The target is a ribosomal L7Ae/L30e/S12e/Gadd45 family protein from Eubacteriales, or possibly one domain of it: MLSICQKAGKIVSGEFAVEKALQDGSALYVIIANNASENTKKKFENKSFYYKIEYIIYGEKEVLSNSIGKYNRTVFAILDEGFYKKIREYIENDIKQG

The starting binder is a 124-residue nanobody: QVKLEESGGGSVQTGGSLRLTCAASGRASSLAAVGWFRQAPGKEREFVSGIYRFAGITGYADSVKGRFTISRDNAKNTVDLQMNSLKPEDTAIYYCAAMLGGGDFTLEENYNYWGQGTQVTVSS

A model of the two together, with the target as the first chain:
Amino acid sequence: MLSICQKAGKIVSGEFAVEKALQDGSALYVIIANNASENTKKKFENKSFYYKIEYIIYGEKEVLSNSIGKYNRTVFAILDEGFYKKIREYIENDIKQG
Amino acid sequence: QVKLEESGGGSVQTGGSLRLTCAASGRASSLAAVGWFRQAPGKEREFVSGIYRFAGITGYADSVKGRFTISRDNAKNTVDLQMNSLKPEDTAIYYCAAMLGGGDFTLEENYNYWGQGTQVTVSS
Repeated sequence: MLSICQKAGKIVSGEFAVEKALQDGSALYVIIANNASENTKKKFENKSFYYKIEYIIYGEKEVLSNSIGKYNRTVFAILDEGFYKKIREYIENDIKQG
Repeated sequence: QVKLEESGGGSVQTGGSLRLTCAASGRASSLAAVGWFRQAPGKEREFVSGIYRFAGITGYADSVKGRFTISRDNAKNTVDLQMNSLKPEDTAIYYCAAMLGGGDFTLEENYNYWGQGTQVTVSS
């Protein structure tokens, strides 16, 4: 799912890019890796709350980064409504199944 | 999968205090927020209080502000609701609920997991 989102140009990654996407209103959903630092989790929970954007703590940075051809990225923003809904549904189903 | 268990409910006189605890188990590391809701007989379930996991942002229904305090203990995976200056109107079944993602924690529909509820009864 994320690799398709990357090919469509509908995901950004990294703290600076995600912060810019929140500030300019293009971010619709924020994903924060489980193994992001505590400071990163606090920062992006605060920013997502401030900008009223839904977020989730999910996945490992290595897996998430690799899925979009990046390295060592801990935060991601989805820029498209359709991808946001599909990704949220996927994550919820994954967590329910364990 | 996440399991939520409430504890601390019971009966108390007007002006008394109770402390509710919500313990999360299972895949709790993905939870973004915990909320407390309550439902009195014949009424719709309503938001009482909520807390986000990492920044600790809290919210309260107007009817409980100044009397209830929500707090979290990440080491124990618990969230507590300290209820002071209790009134008969606070009588209800209190439910702990958890959100996978961060969103408006006042909205019941944003919560993915629910406890079974614990009865709080405040007598006059």

The site spans a target helix bearing Glu38, Lys41, Lys42, Glu45 and Phe49, a strand from Tyr55 to Tyr58, and another helix bearing Glu92 and Ile95. The binder's CDR2 lies against the first helix, CDR1 and CDR3 both meet Tyr55, and CDR3 also reaches the second helix. Numbering is sequential along each chain, not by an antibody scheme. All structures and binding effects here are model predictions, not experimental findings.

The first variant, G101R in CDR3, leaves predicted binding essentially unchanged. Gly101 only brushes the target's Tyr55 and Ile56, whereas arginine forms salt bridges with Glu54 and Glu92. It also sits against the target's Arg88, and that repulsion may cancel the gain. The starting design remains the current lead.

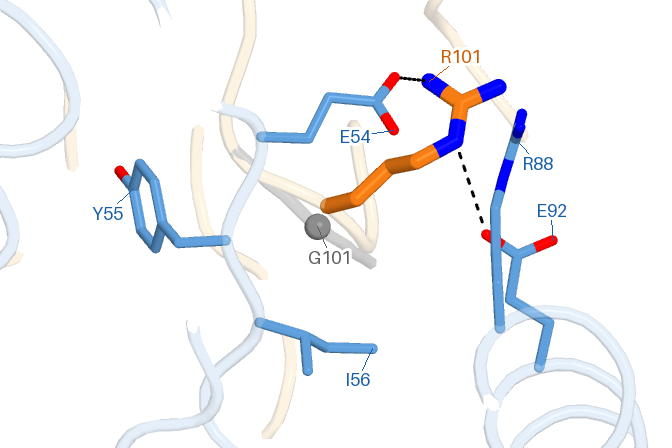
G101R near target Glu54, Arg88 and Glu92, with the old side chain gray, the new one orange and target residues blue. Here and below, any dashes link polar atoms that lie close in one sampled model; only those that persist from model to model count as bonds in the text.

With A32Y in CDR1, predicted affinity is much lower. Ala32 rests against the target's Tyr55, while the variant cannot be placed with confidence. A ring probably needs more room than the methyl group occupies, and alanine stays.

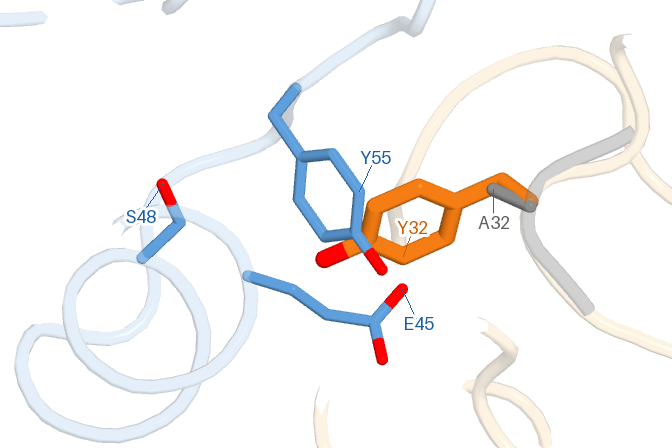
A32Y overlaid on the earlier pose, with target Glu45, Ser48 and Tyr55.

Pairing L100E with N112Q in CDR3 reduces predicted binding. Leu100 lies against the target's Glu92 and Ile95, and Asn112 grazes Glu92, but the variant has no reliable pose. A carboxylate beside Glu92 is a plausible problem, though the substitutions cannot be separated. Neither is kept.

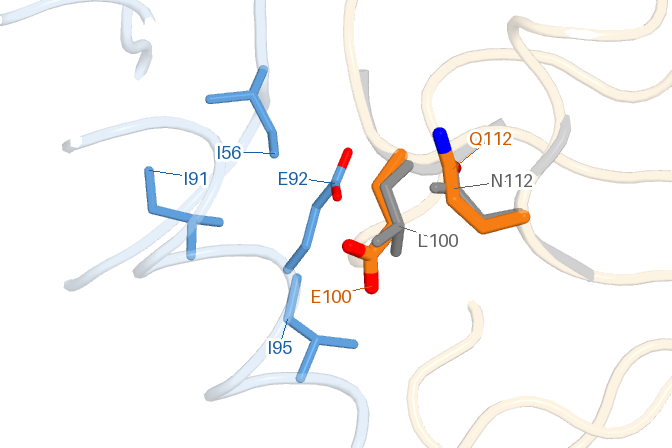
L100E and N112Q overlaid on the earlier pose, with target Ile56, Glu92 and Ile95.

S30E in CDR1 makes no real difference to predicted affinity and is not retained. Serine hardly reaches the target; glutamate hydrogen-bonds to its Asn34 and leans on Ile95. The cost of desolvating a charge may offset those contacts.

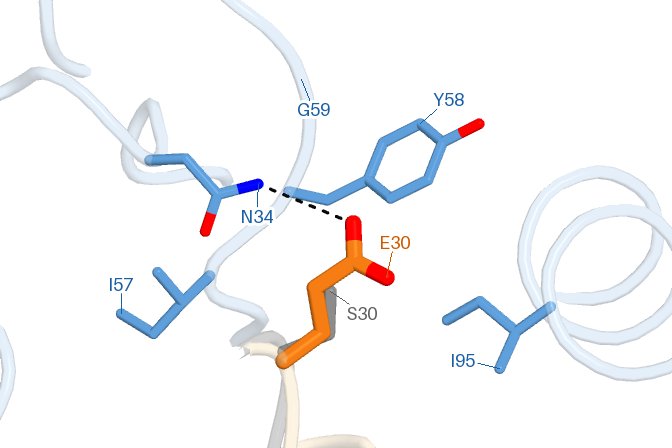
S30E with target Asn34, Ile57 and Ile95.

Combining S30N with F54Y in CDR2 improves predicted binding, and this variant becomes the current lead. Asn30 hydrogen-bonds to the backbone of the target's Ile57 and contacts Ile95. Tyr54, like phenylalanine, lies among Glu38, Lys41, Glu45 and Ile57 and keeps the backbone hydrogen bond to Glu45, though Lys42 drops out of contact in this model. A neutral amide suits an exposed strand backbone, and a hydroxyl suits charged surroundings, but neither substitution can be credited alone.

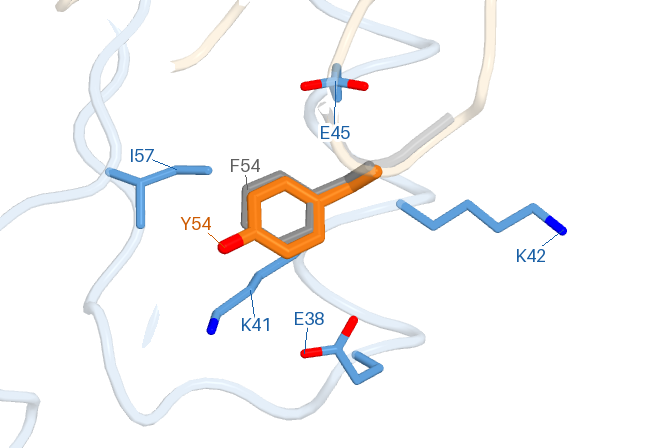
F54Y with target Glu38, Lys41, Lys42, Glu45 and Ile57.

For R53N in CDR2, predicted affinity is lower, so arginine stays. Both residues make only marginal contact with the target's Glu45, and the binder's Ala55 even gains contact with Asn46. The contacts do not explain the loss, although arginine may offer longer-range attraction to the nearby glutamates.

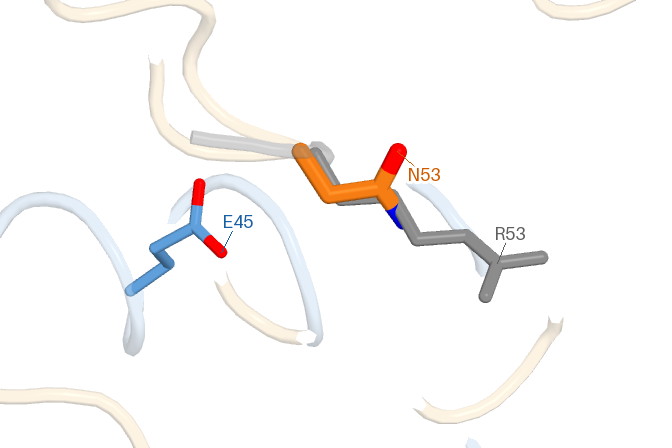
R53N beside target Glu45.

G103R in CDR3 gives higher predicted affinity and is carried forward. Glycine merely skims the target's Tyr55, while arginine lies along Glu54 and forms a salt bridge with it, despite the like charge of nearby Arg88. The binder's Arg27 also gains contact with Ile95 and a hydrogen bond to the Asp94 backbone. The charge pair is the most direct explanation, although Arg101 reached the same glutamate without benefit, so placement seems to matter.

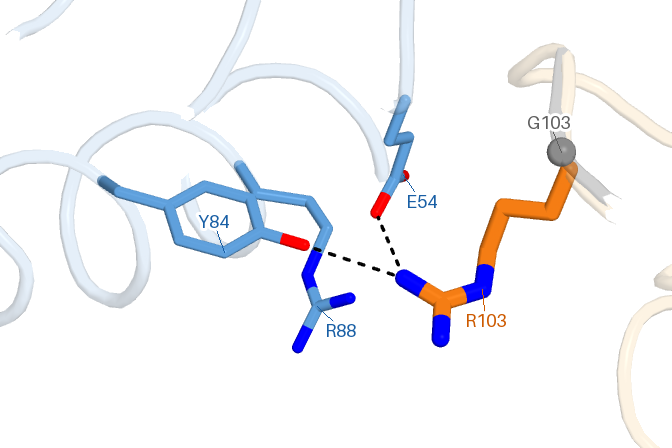
G103R with target Glu54, Tyr84 and Arg88.

Predicted binding with L100Y is reduced. In the current lead, Leu100 fits against the target's Glu92, Ile95 and Lys96; tyrosine keeps only Ile95, and the binder's Arg27 loses its contacts with that helix. A flat ring may fit here less well than a branched chain, and leucine is retained.

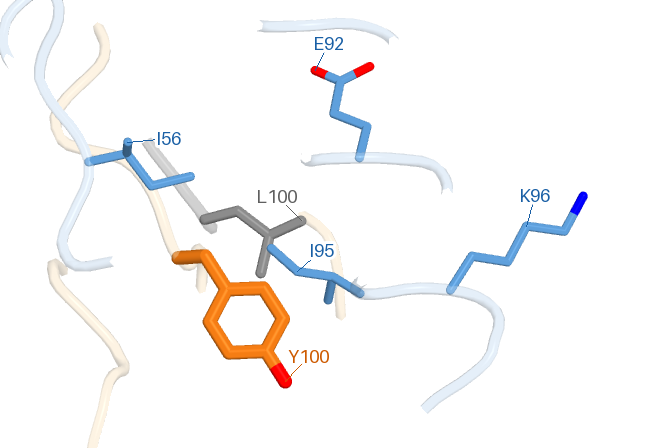
L100Y with target Ile56, Glu92, Ile95 and Lys96.

Y52H in CDR2 lowers predicted affinity and is set aside. Tyr52 covers the target's Glu45 and Phe49. Histidine keeps Glu45 and adds a hydrogen bond to Tyr55 but gives up Phe49, suggesting that the new bond does not make up for the larger ring's fit.

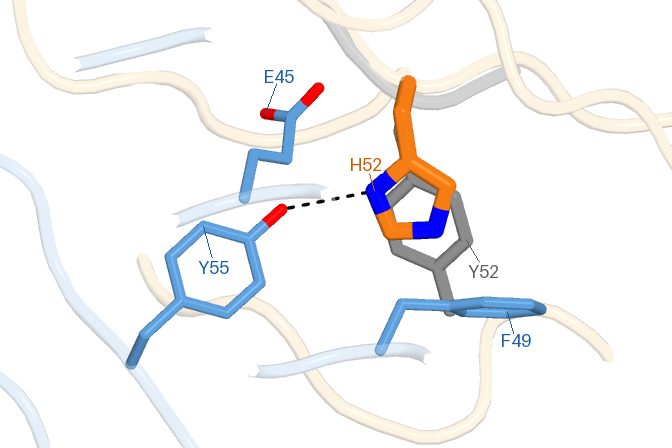
Y52H with target Glu45, Phe49 and Tyr55.

When Y52F is combined with L100Y, predicted binding is reduced, and both are dropped. Phe52 holds the target's Glu45 and Phe49 and adds Tyr55. Tyr100 this time keeps leucine's partners, though Arg27 again loses its own. Since L100Y is unfavorable alone, this says little about the Tyr52 hydroxyl.

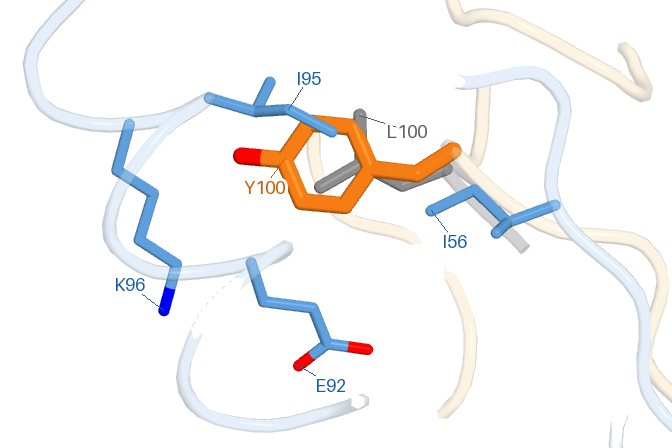
L100Y in the paired variant, with target Ile56, Glu92, Ile95 and Lys96.

The L100F variant has lower predicted affinity than the current lead. Phenylalanine retains the target's Ile95 but loses Glu92 and Lys96, and the binder's Arg27 loses contacts too. With both aromatics falling short, ring shape is a likelier difficulty than the hydroxyl. Leucine stays.

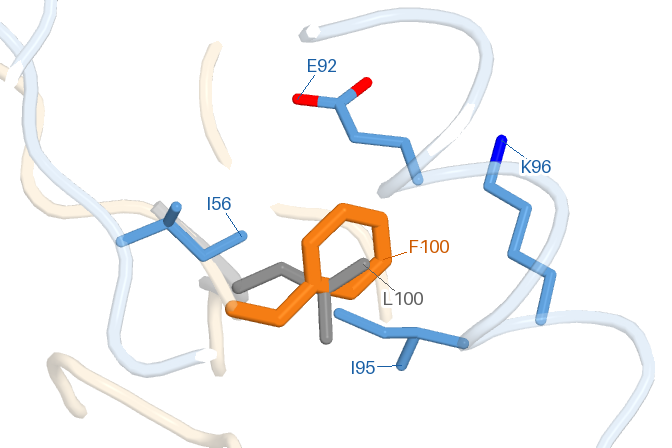
L100F with target Ile56, Glu92, Ile95 and Lys96.

After S29D in CDR1, predicted binding is about the same, and the current lead stands. Serine and aspartate both just graze the target's Asn34, consistent with a peripheral position where the charge finds no partner.

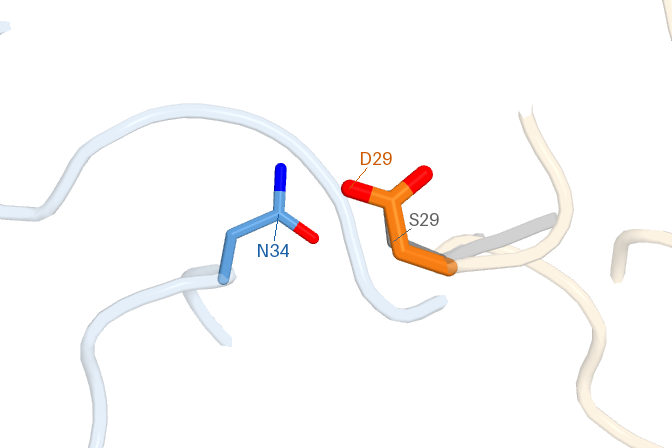
S29D beside target Asn34.

Y52K reduces predicted binding and is not kept. Lysine still contacts the target's Glu45 and Phe49 but forms no salt bridge, while the binder's Arg27 loses Ile95 and Leu100 loses Glu92. Like histidine, a flexible chain probably fills this spot less well than tyrosine's broad ring.

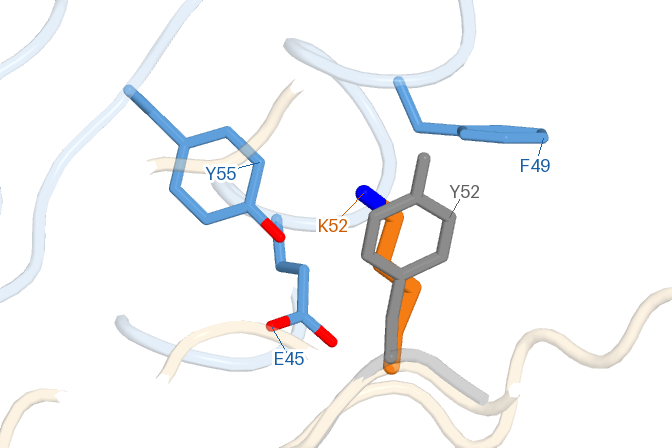
Y52K with target Glu45, Phe49 and Tyr55.

With N112Y, predicted affinity is higher, making this the current lead. Asparagine scarcely meets the target's Glu92 and Lys96, whereas tyrosine settles against Lys96, plausibly because an aromatic face suits lysine's long, charged chain. Arg27 loses its contacts with Asp94 and Ile95 here too, so their loss is probably not what held back the earlier variants.

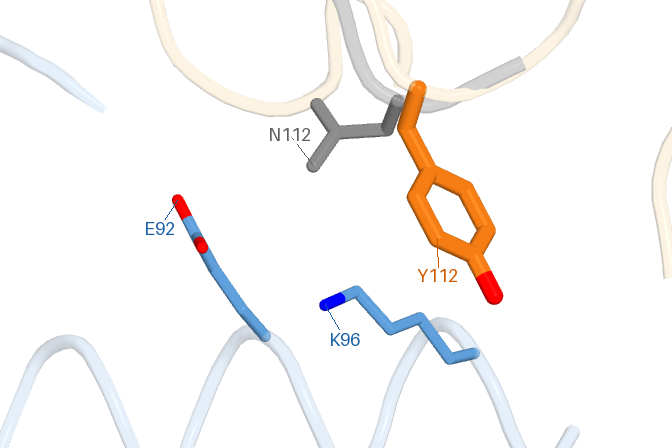
N112Y with target Glu92 and Lys96.

G102L together with Y112W sharply reduces predicted binding, and neither is adopted. In the current lead, Gly102 makes a backbone-to-backbone hydrogen bond with the target's Tyr55 and Tyr112 rests on Lys96; the variant yields no dependable pose. Leucine may crowd the strand, but tryptophan could also be responsible.

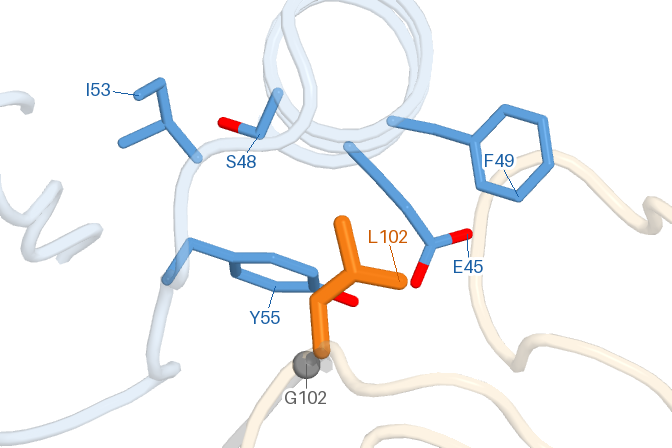
G102L with target Glu45, Ser48, Phe49, Ile53 and Tyr55.

G102V on its own gives lower predicted affinity, so glycine remains. Valine preserves the backbone bond and adds contact with the target's Tyr55, but the binder's Asn30 loses its hydrogen bond to Ile57. A branched side chain may shift how the binder sits on the strand.

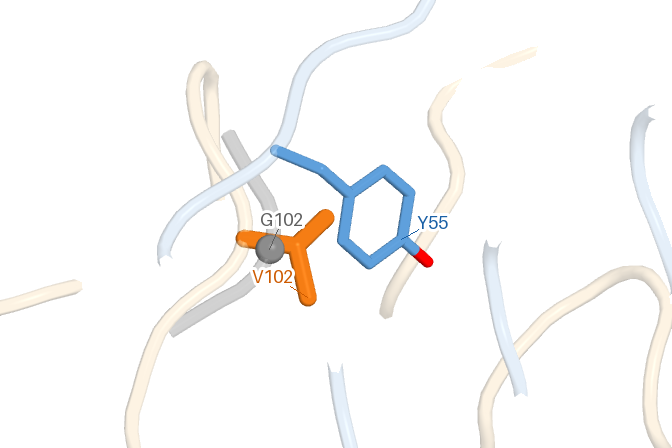
G102V beside target Tyr55.

For Y54N with G101S, predicted binding is reduced, and the pair is discarded. Tyr54 here spans the target's Glu38, Lys41, Lys42, Glu45 and Ile57; asparagine trades all that for a hydrogen bond to Asn46. Ser101 gains hydrogen bonds to Glu54 and Glu92, and the binder's Arg53 forms salt bridges with Glu38 and Glu45, but Asn30 loses its backbone bond and Ala32 leaves Tyr55. The polar gains apparently cannot replace the lost packing, though neither substitution is isolated.

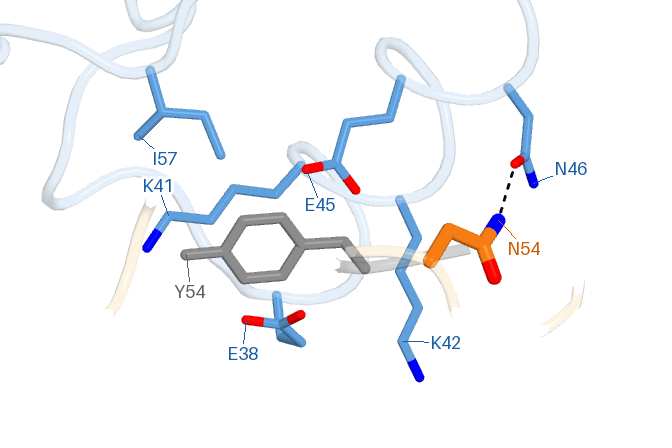
Y54N with target Glu38, Lys41, Lys42, Glu45, Asn46 and Ile57.

The best design overall carries S30N, F54Y, G103R and N112Y, with a confidently modelled interface and much higher predicted affinity than the start: QVKLEESGGGSVQTGGSLRLTCAASGRASNLAAVGWFRQAPGKEREFVSGIYRYAGITGYADSVKGRFTISRDNAKNTVDLQMNSLKPEDTAIYYCAAMLGGRDFTLEENYYYWGQGTQVTVSS

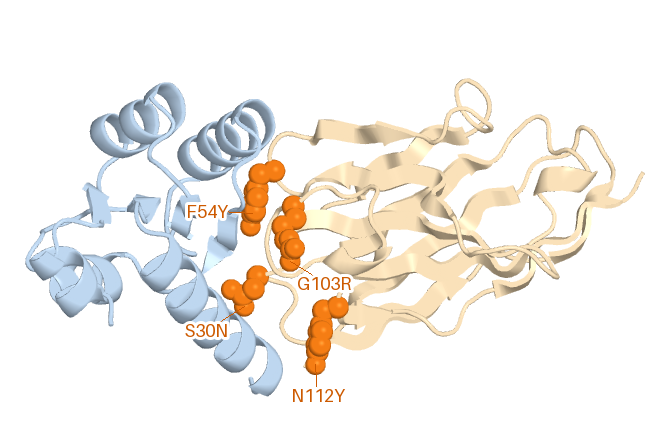
The final complex, with the target pale blue, the binder pale orange and side chains that differ from the start as orange spheres.

Against this target, the predictions favor aromatic coverage of the first helix, with binder Tyr52 over Glu45 and Phe49 and a ring at position 54 among Glu38, Lys41, Lys42 and Ile57. Arginine is preferred to asparagine between them at 53. Beside the target's Tyr55 they favor small residues, Ala32 and Gly102, the latter bonding to the strand through its backbone. Asn30, which arrives together with Tyr54, adds a bond to the Ile57 backbone. Arg103 pairs with the target's Glu54, and the second helix is best met by Leu100 against Glu92 and Lys96 and by Tyr112 against Lys96.

The predictions argue against bulk at binder positions 32 and 102, aromatics at 100, histidine or lysine at 52, and probably an acid at 100 or a small polar residue at 54. Added charge at 29, 30 or 101 brings no predicted benefit, even where it makes new hydrogen bonds or salt bridges.